Nanobody design against 2-dehydro-3-deoxygalactonokinase

The target is 2-dehydro-3-deoxygalactonokinase from Paracoccaceae: MENWLAGSADNAQLRLWHNGTHASEDIALQGAAPDDLMRTRMDRLGISRAVLAGPDGARRPLPCTAMDPQPAAQGLHLLPGLSQASTGEYATATEATTIAGVLKAQPRFDGAICLTGDTTLWAHISAQEVVSITRTGTGKLFHALYGAILPEIDAEFDHALSETLSRPERLMRLTATATSGAGLGALIGAELAAARPWWLGLQVLAFGPLARFVTHALQLQGTAVTEGASDAALLAGLQHAAG

The starting nanobody, numbered sequentially along its chain, is: QVQLQESGGGLVQAGGSLRLSCAASERIFRDYLIGWFRQGPGKEREFAAAIGSKLGKTYYADSVKGRFTISRDNDKNTVYLQMNSLKPDDTAVYYCAATNRYISSISDLLGAVQYWGQGTQVTVSS

The predicted pose of the binder on its target:
Amino acid sequence: MENWLAGSADNAQLRLWHNGTHASEDIALQGAAPDDLMRTRMDRLGISRAVLAGPDGARRPLPCTAMDPQPAAQGLHLLPGLSQASTGEYATATEATTIAGVLKAQPRFDGAICLTGDTTLWAHISAQEVVSITRTGTGKLFHALYGAILPEIDAEFDHALSETLSRPERLMRLTATATSGAGLGALIGAELAAARPWWLGLQVLAFGPLARFVTHALQLQGTAVTEGASDAALLAGLQHAAG
Amino acid sequence: QVQLQESGGGLVQAGGSLRLSCAASERIFRDYLIGWFRQGPGKEREFAAAIGSKLGKTYYADSVKGRFTISRDNDKNTVYLQMNSLKPDDTAVYYCAATNRYISSISDLLGAVQYWGQGTQVTVSS
């Protein structure tokens, strides 16, 4: 069996996987460059093949396929992000790798991939390419107002969702209430109003910690939507790149 | 590098009070839910209290509600646990814990913790 390392990094942490395991090791960067840490681990473990997604690196202009590993020193390959010149928006290397993992499992998928997290990335997929993207700040705003604890989907959530989906300008008033349920409903509704070109008339795959709220909201609109597992998709993309 | 550091543990008689401190790095204090877990002799680690970074919302286990108060000191990047009316059953190692991962309820916090402190011993004598 050929040993390999896979990494996904942001500015604070590097997540590592070995030999296709599902469990990751999380390492604080503490100012170190993630590629240097990867190479150090490759040397220590005697591993000659690795892939790394992020945090910085080359970005490929849309439309394009999600995956194009770039060789670096010592058998490390760097996984690029994606850029959209028309809006100045971009997808991170981790997001692009996650999209590649989704499309590896569903190569005929045509529609939108919605990656929720601190921000939400919407990506339109056609003919195995990422055609366009947009990013919303739903997670950042929710966290800033209400913290890490997610509400239940209930009547307050649904009412606020309906209000801002039809009248997104109501967001500022509705978020003045104290409940996190109404607050998240309002944020999701406004997000969907802004992201209509990515879901209206399309099928959607939703991922990440807010996916169940996006899925619920889209189901109320009659949109074909399915949740997937972010970590599984990211790992599938990393394995595809190593492969 | 240490991201969370507890202090303030010790020996106290039943009915007494003690204040625990958790000094956090600036990033963790600013952006993370910070709380306390405790592990008594022969018991599993259990949630005691937590406080949010943005609105300062507080959360308490039923077993400590009304007796413990969690608070933040923004000047010192420190979270405090004021423990009053202490009982022998409060004897435990108290751990500071932090996460910025989304959770559906405070009962999910244990599985979402990203950073643990080293622990501080609290012993309540009868």
């Amino acid at each position: 069996m050929e040993n390999w390392l896979a990494g996904s990094a942001d500015n604070a942490q590097l997540r590592l996987w070995h030999n296709g395991t599902h469990a990751s090791e999380d390492i604080a960067l503490q100012g170190a460059a993630p590629d240097d840490l990867m190479r150090t681990r490759m040397d220590r473990l005697g591993i000659s093949r690795a892939v790394l997604a992020g945090p910085d690196g080359a970005r490929r202009p849309l439309p394009c396929t999600a995956m194009d590993p770039q060789p670096a020193a010592q058998g490390l390959h760097l996984l690029p992000g994606l850029s959209q010149a028309s809006t100045g928006e971009y997808a991170t290397a981790t997001e692009a790798t996650t999209i590649a993992g989704v499309l590896k499992a569903q190569p005929r998928f045509d529609g939108a991939i919605c990656l929720t997290g601190d921000t939400t990335l919407w990506a339109h997929i056609s003919a195995q390419e990422v055609v366009s993207i947009t990013r919303t700040g739903t997670g950042k705003l929710f966290h800033a107002l209400y913290g890490a604890i997610l509400p239940e989907i209930d009547a307050e959530f649904d009412h606020a969702l309906s209000e801002t989906l039809s009248r997104p300008e109501r967001l500022m008033r509705l978020t003045a209430t104290a409940t996190s349920g109404a607050g998240l409903g309002a944020l999701i509704g406004a997000e969907l109003a802004a992201a209509r070109p990515w879901w209206l008339g399309l099928q959607v795959l939703a991922f990440g910690p807010l996916a169940r709220f996006v899925t619920h909201a889209l189901q109320l609109q009659g949109t074909a939507v399915t949740e997937g597992a972010s970590d599984a998709a990211l790992l599938a993309g990393l394995q595809h790149a190593a492969g | 590098q240490v991201q969370l550091q507890e202090s303030g543990g010790g020996l106290v008689q039943a009915g007494g009070s003690l204040r625990l401190s958790c000094a956090a790095s600036e990033r963790i204090f600013r952006d993370y839910l910070i709380g306390w877990f405790r592990q008594g002799p022969g018991k599993e680690r259990e949630f005691a209290a937590a406080i949010g970074s943005k609105l300062g919302k507080t959360y308490y286990a039923d077993s400590v509600k009304g007796r413990f108060t969690i608070s933040r000191d923004n000047d010192k990047n420190t979270v405090y646990l004021q423990m009053n009316s202490l009982k022998p059953d409060d004897t435990a190692v108290y751990y500071c814990a932090a996460t910025n991962r989304y959770i559906s309820s405070i009962s999910d916090l244990l599985g979402a913790v990203q950073y643990w402190g080293q622990g501080t011993q609290v012993t309540v004598s009868s």

All structures and binding effects described here are computational predictions, with no experimental measurements behind them.

Variant 1. Ser104Ile replaces a serine in the binder's CDR3 loop that hydrogen-bonds to target Arg212. The variant is predicted to bind far less strongly than the starting design. It has no reliable placement on the target, probably because isoleucine cannot make the hydrogen bond and puts a branched hydrocarbon beside a charged group.

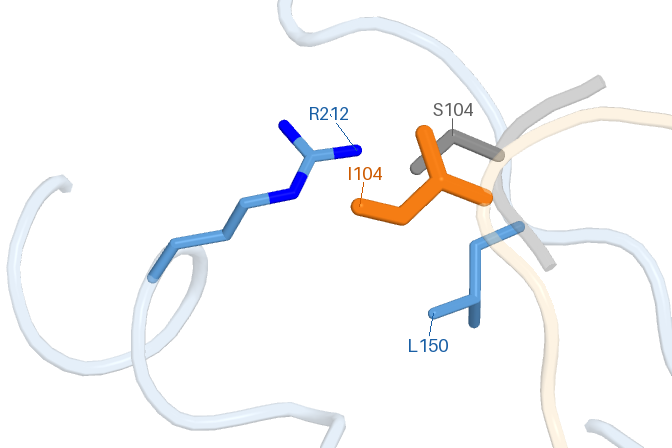
Ser104Ile, with the old side chain in gray, the new one in orange and target Leu150 and Arg212 in blue. Only one of the repeated predictions is pictured each time, with dashes for its possible hydrogen bonds; a bond that most other predictions lack is treated as absent in the text.

Variant 2. Tyr102Glu changes a CDR3 tyrosine that hydrogen-bonds to the backbone of target Gly139 and packs against Phe142, His143, Ala148, Leu150 and Pro209. Against the starting design, it is predicted to leave a much poorer binder. No convincing complex forms. This largely nonpolar pocket likely suits a flat ring better than a carboxylate, which is costly to remove from water.

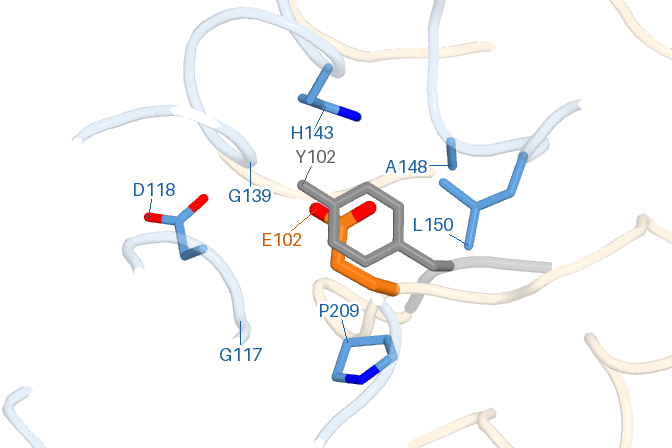
Tyr102Glu with target Gly139, His143, Ala148, Leu150 and Pro209.

Variant 3. Tyr102Asn changes the same pocket residue, and Ser105Val replaces a CDR3 serine with no stable target contact. In the prediction, the pair seems to diminish affinity sharply. The binder's position becomes uncertain. Asparagine is plausibly too small and polar to stand in for the ring, though the effects of the two mutations cannot be separated.

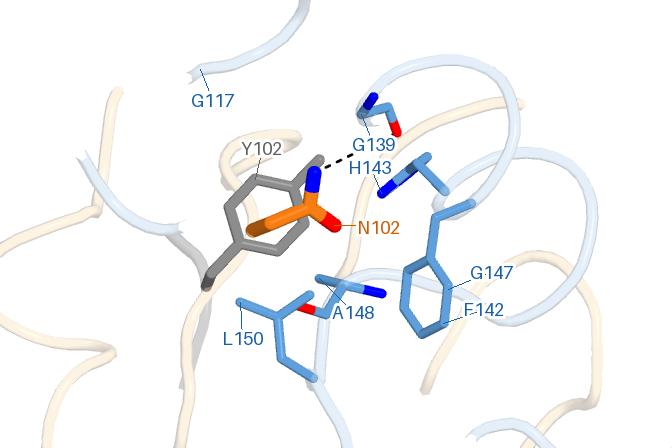
Tyr102Asn with target Gly139, Phe142, His143, Ala148 and Leu150.

Variant 4. Ser104Phe puts an aromatic ring in place of the serine that bonds to target Arg212. The substitution reduces predicted affinity, although less severely than isoleucine does. Again there is no dependable binding arrangement. Both replacements add bulk and remove the hydroxyl, which suggests that this site prefers a small hydrogen-bonding side chain.

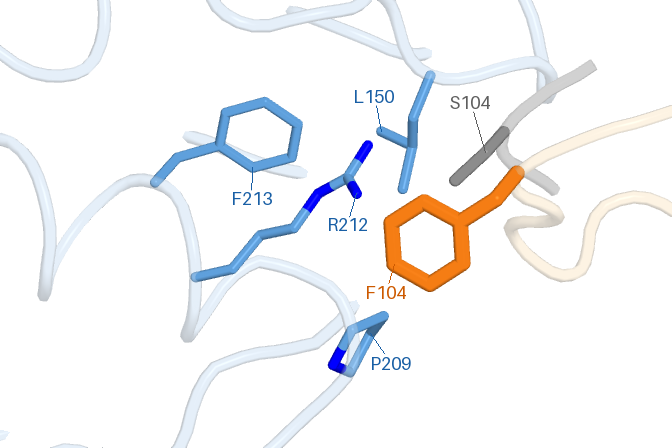
Ser104Phe with target Leu150, Pro209, Arg212 and Phe213.

Variant 5. Arg101Trp replaces a CDR3 arginine that forms a salt bridge with target Asp26. As modelled, it renders the binder far less sticky toward the target. The complex is too uncertain for new contacts to be assigned. Tryptophan is neutral and rigid, so the loss of the charge pair or a poor fit of the ring could be responsible.

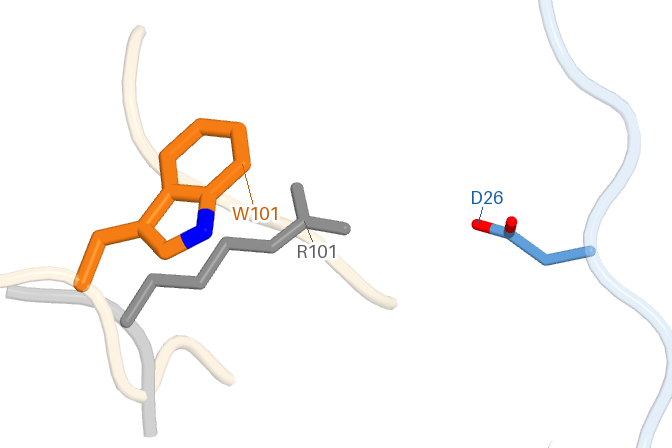
Arg101Trp with target Asp26.

Variant 6. Tyr102Arg exchanges the ring lying among target Phe142, His143 and Leu150 for a long, positively charged side chain. Given this mutation, the binder is expected to bind the target much worse. It does not settle into a clear position. Since glutamate also fares badly, the pocket appears to disfavor charge of either sign.

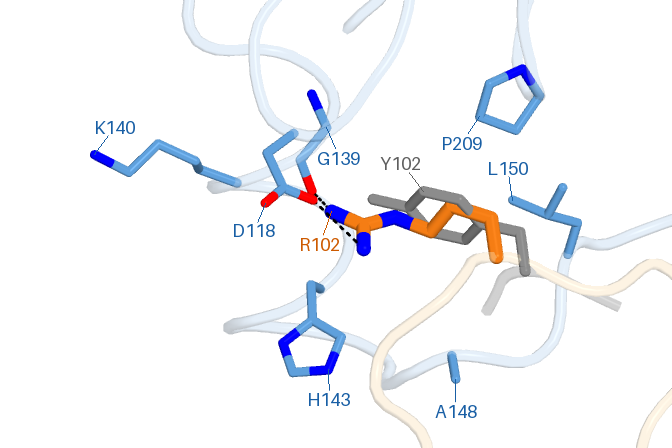
Tyr102Arg with target Gly139, Lys140, His143, Leu150 and Pro209.

Variant 7. Tyr59Phe removes the hydroxyl from a CDR2 tyrosine that rests on target Ile149, and Tyr102Glu again replaces the pocket ring. The variant is predicted to bind far less strongly than the starting design. No trustworthy complex emerges. Tyr102Glu causes a large loss by itself, so little can be learned about Tyr59Phe.

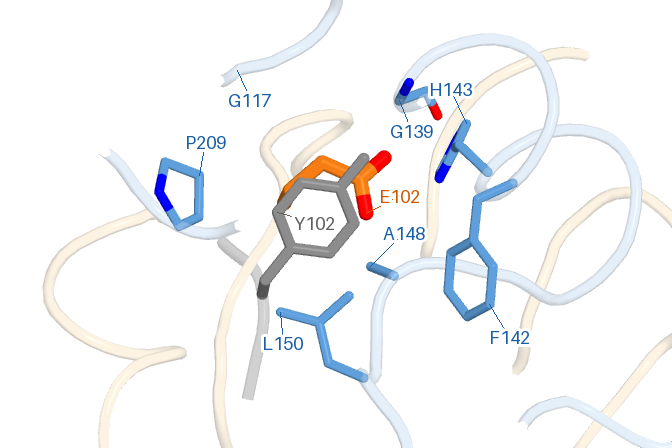
Tyr102Glu with target Gly139, Phe142, His143, Leu150 and Pro209.

Variant 8. Tyr59Val shortens the CDR2 side chain that touches target Ile149. Against the starting design, it is predicted to leave binding about unchanged. Val59 makes no lasting contact with the target, which suggests that the tyrosine's packing contributes little. The mutation is not kept, and the starting sequence remains the best design so far.

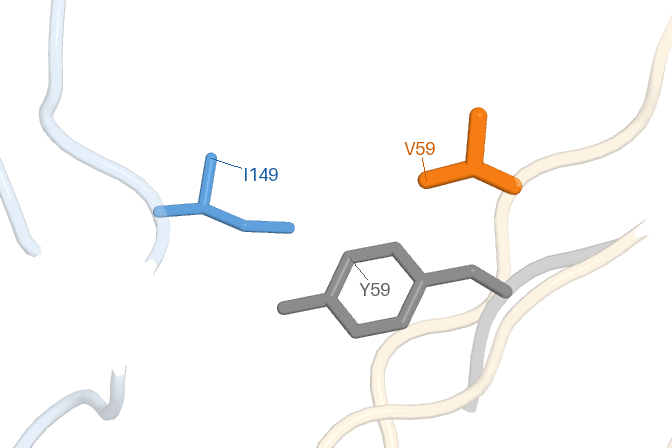
Tyr59Val with target Ile149.

Variant 9. Asn100Lys lengthens a CDR3 residue that only grazes target His143. The mutation seems to enhance affinity in the computed complex. Lys100 packs against His143 and makes a backbone hydrogen bond with it, while binder Tyr102 gains a hydrogen bond to the His143 backbone. Lysine's long, flexible chain probably helps seat the loop against this target helix. This becomes the best design so far, and Lys100 is carried forward.

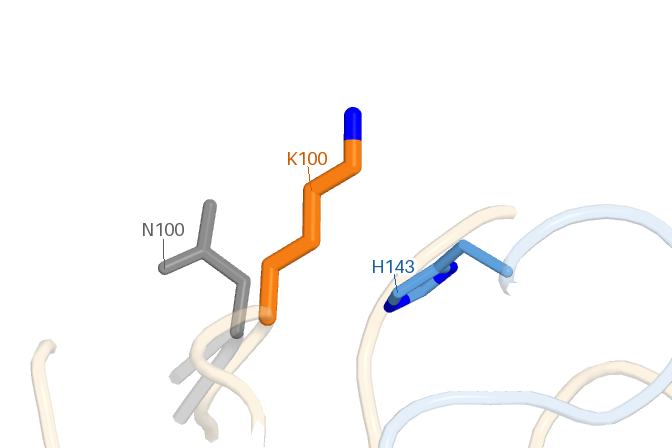
Asn100Lys with target His143.

Variant 10. Asp31Glu extends a CDR1 residue that brushes target His143, and Ser105Pro replaces the CDR3 serine that lacks a regular target partner. The pair reduces predicted affinity relative to the best design so far. Neither new residue engages the target more than before. Binder Ser104 gains packing and a backbone hydrogen bond with target Leu150, but Tyr102 loses its packing on Gly139 and its bond to the His143 backbone. Proline's restricted backbone may shift the loop and unseat the ring, although either mutation could be the cause.

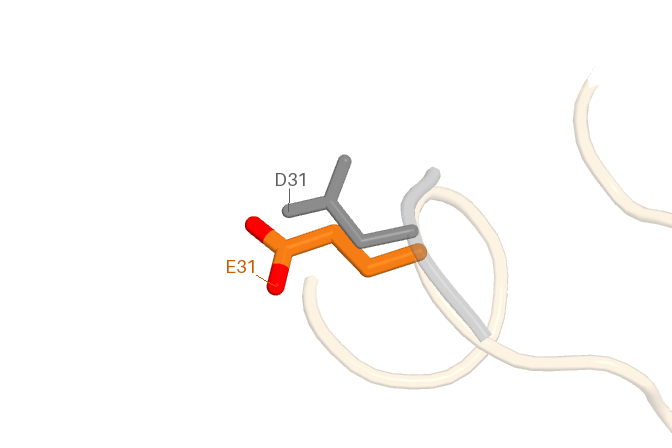
Asp31Glu, with no target residue close enough to be drawn.

Variant 11. Asp31Gly removes the side chain of the CDR1 aspartate that lightly touches target His143. In the model, it renders the binder much less sticky than the best design so far. Its placement on the target is no longer reliable. So faint a contact does not explain the loss, but glycine may loosen CDR1 and indirectly disturb the binding surface.

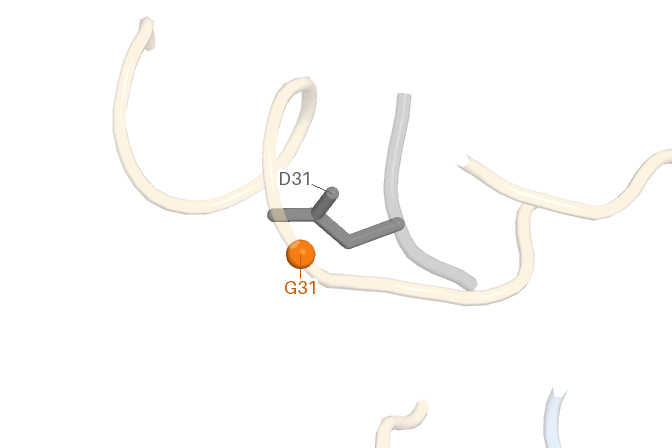
Asp31Gly, with no target residue near enough to appear.

Variant 12. Tyr102Phe removes the hydroxyl from the pocket tyrosine, which now hydrogen-bonds to the backbones of target Gly139 and His143 and packs against both, along with Phe142, Ala148, Leu150, Pro209 and Leu210. Given this mutation, the binder is expected to bind better than the best design so far. Phe102 loses the hydrogen bonds but keeps all the packing. Together with the earlier replacements, this suggests that the ring is what matters, and that the bonds may not repay the cost of burying a hydroxyl. Phe102 joins Lys100 in the best design so far.

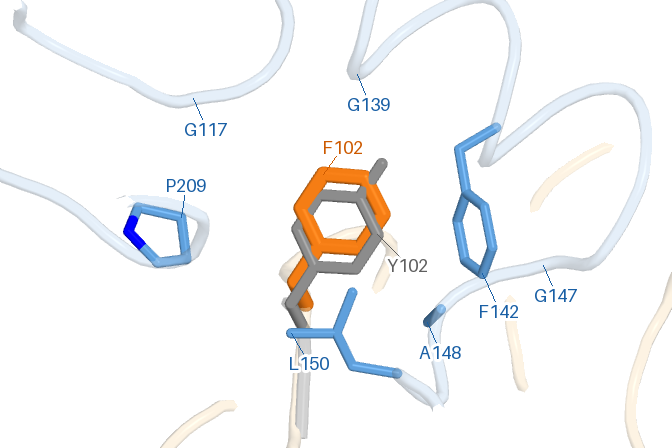
Tyr102Phe with target Gly139, Phe142, Ala148, Leu150 and Pro209.

Variant 13. Lys100Val replaces the lysine that packs on target His143 and makes a backbone hydrogen bond with it. The variant is predicted to bind far less strongly than the best design so far. It yields no well-defined complex. Short length alone is an unlikely explanation, since asparagine is tolerated here. Valine's nonpolar branch next to the backbone may also distort the loop.

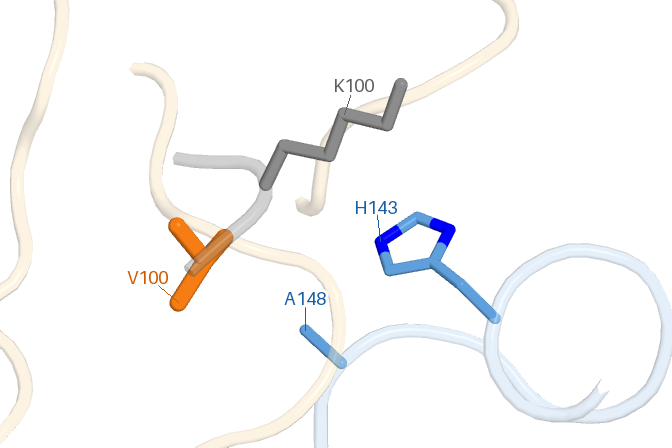
Lys100Val, laid onto the earlier design's pose, with target His143 and Ala148.

Variant 14. Leu55Glu changes a CDR2 leucine in marginal contact with target Leu145, and Leu109Phe enlarges a CDR3 residue with no persistent target contact. Against the best design so far, the pair is predicted to give a better binder. Glu55 only skims target Tyr146, and Phe109 still has no steady partner on the target. The contacts do not explain the gain, and neither mutation can be credited alone. Both are kept.

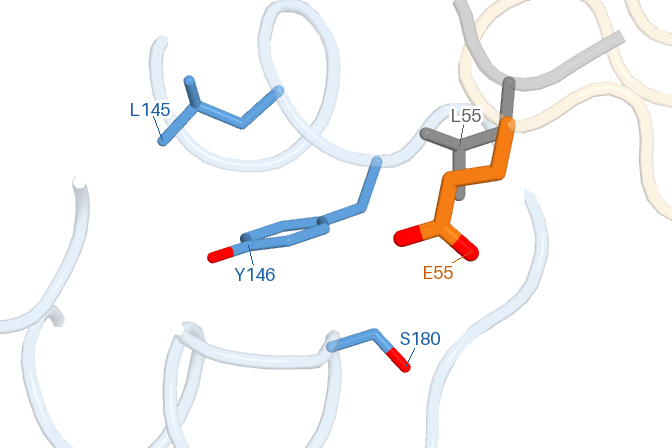
Leu55Glu with target Leu145, Tyr146 and Ser180.

The best design overall carries Leu55Glu, Asn100Lys, Tyr102Phe and Leu109Phe. It is predicted to bind far better than the starting nanobody, with moderate confidence in the modelled interface.

Its sequence is: QVQLQESGGGLVQAGGSLRLSCAASERIFRDYLIGWFRQGPGKEREFAAAIGSKEGKTYYADSVKGRFTISRDNDKNTVYLQMNSLKPDDTAVYYCAATKRFISSISDFLGAVQYWGQGTQVTVSS

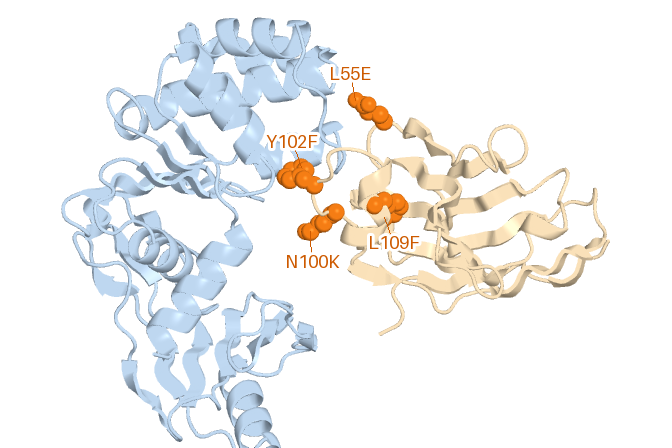
The final complex, with the target in pale blue, the binder in pale orange and the side chains that differ from the start as orange spheres.

The predictions favor a binder whose CDR3 grips the target helix around His143 and the loop that follows it. Binder position 102 needs an aromatic ring in the pocket lined by target Phe142, His143, Leu150 and Pro209, with phenylalanine preferred to tyrosine. Lysine is the best residue tried at position 100, against His143, and a small serine at 104 bonds to target Arg212. Between them, binder Ile103 pairs its backbone with target Ala148 and Leu150 and packs on Ile149, though it is never varied.

Around this core, binder Leu33 and Tyr59 also touch target Ile149, and binder Lys54 lies against target Ala144, Leu145 and Tyr146. Position 59 tolerates valine, while Glu55 and Phe109 are supported only as a pair. Arg101 is favored over tryptophan, although its salt bridge to target Asp26 is not among the final modelled contacts. The predictions argue against charged or small polar residues at 102, bulky nonpolar ones at 104, valine at 100 and glycine at 31.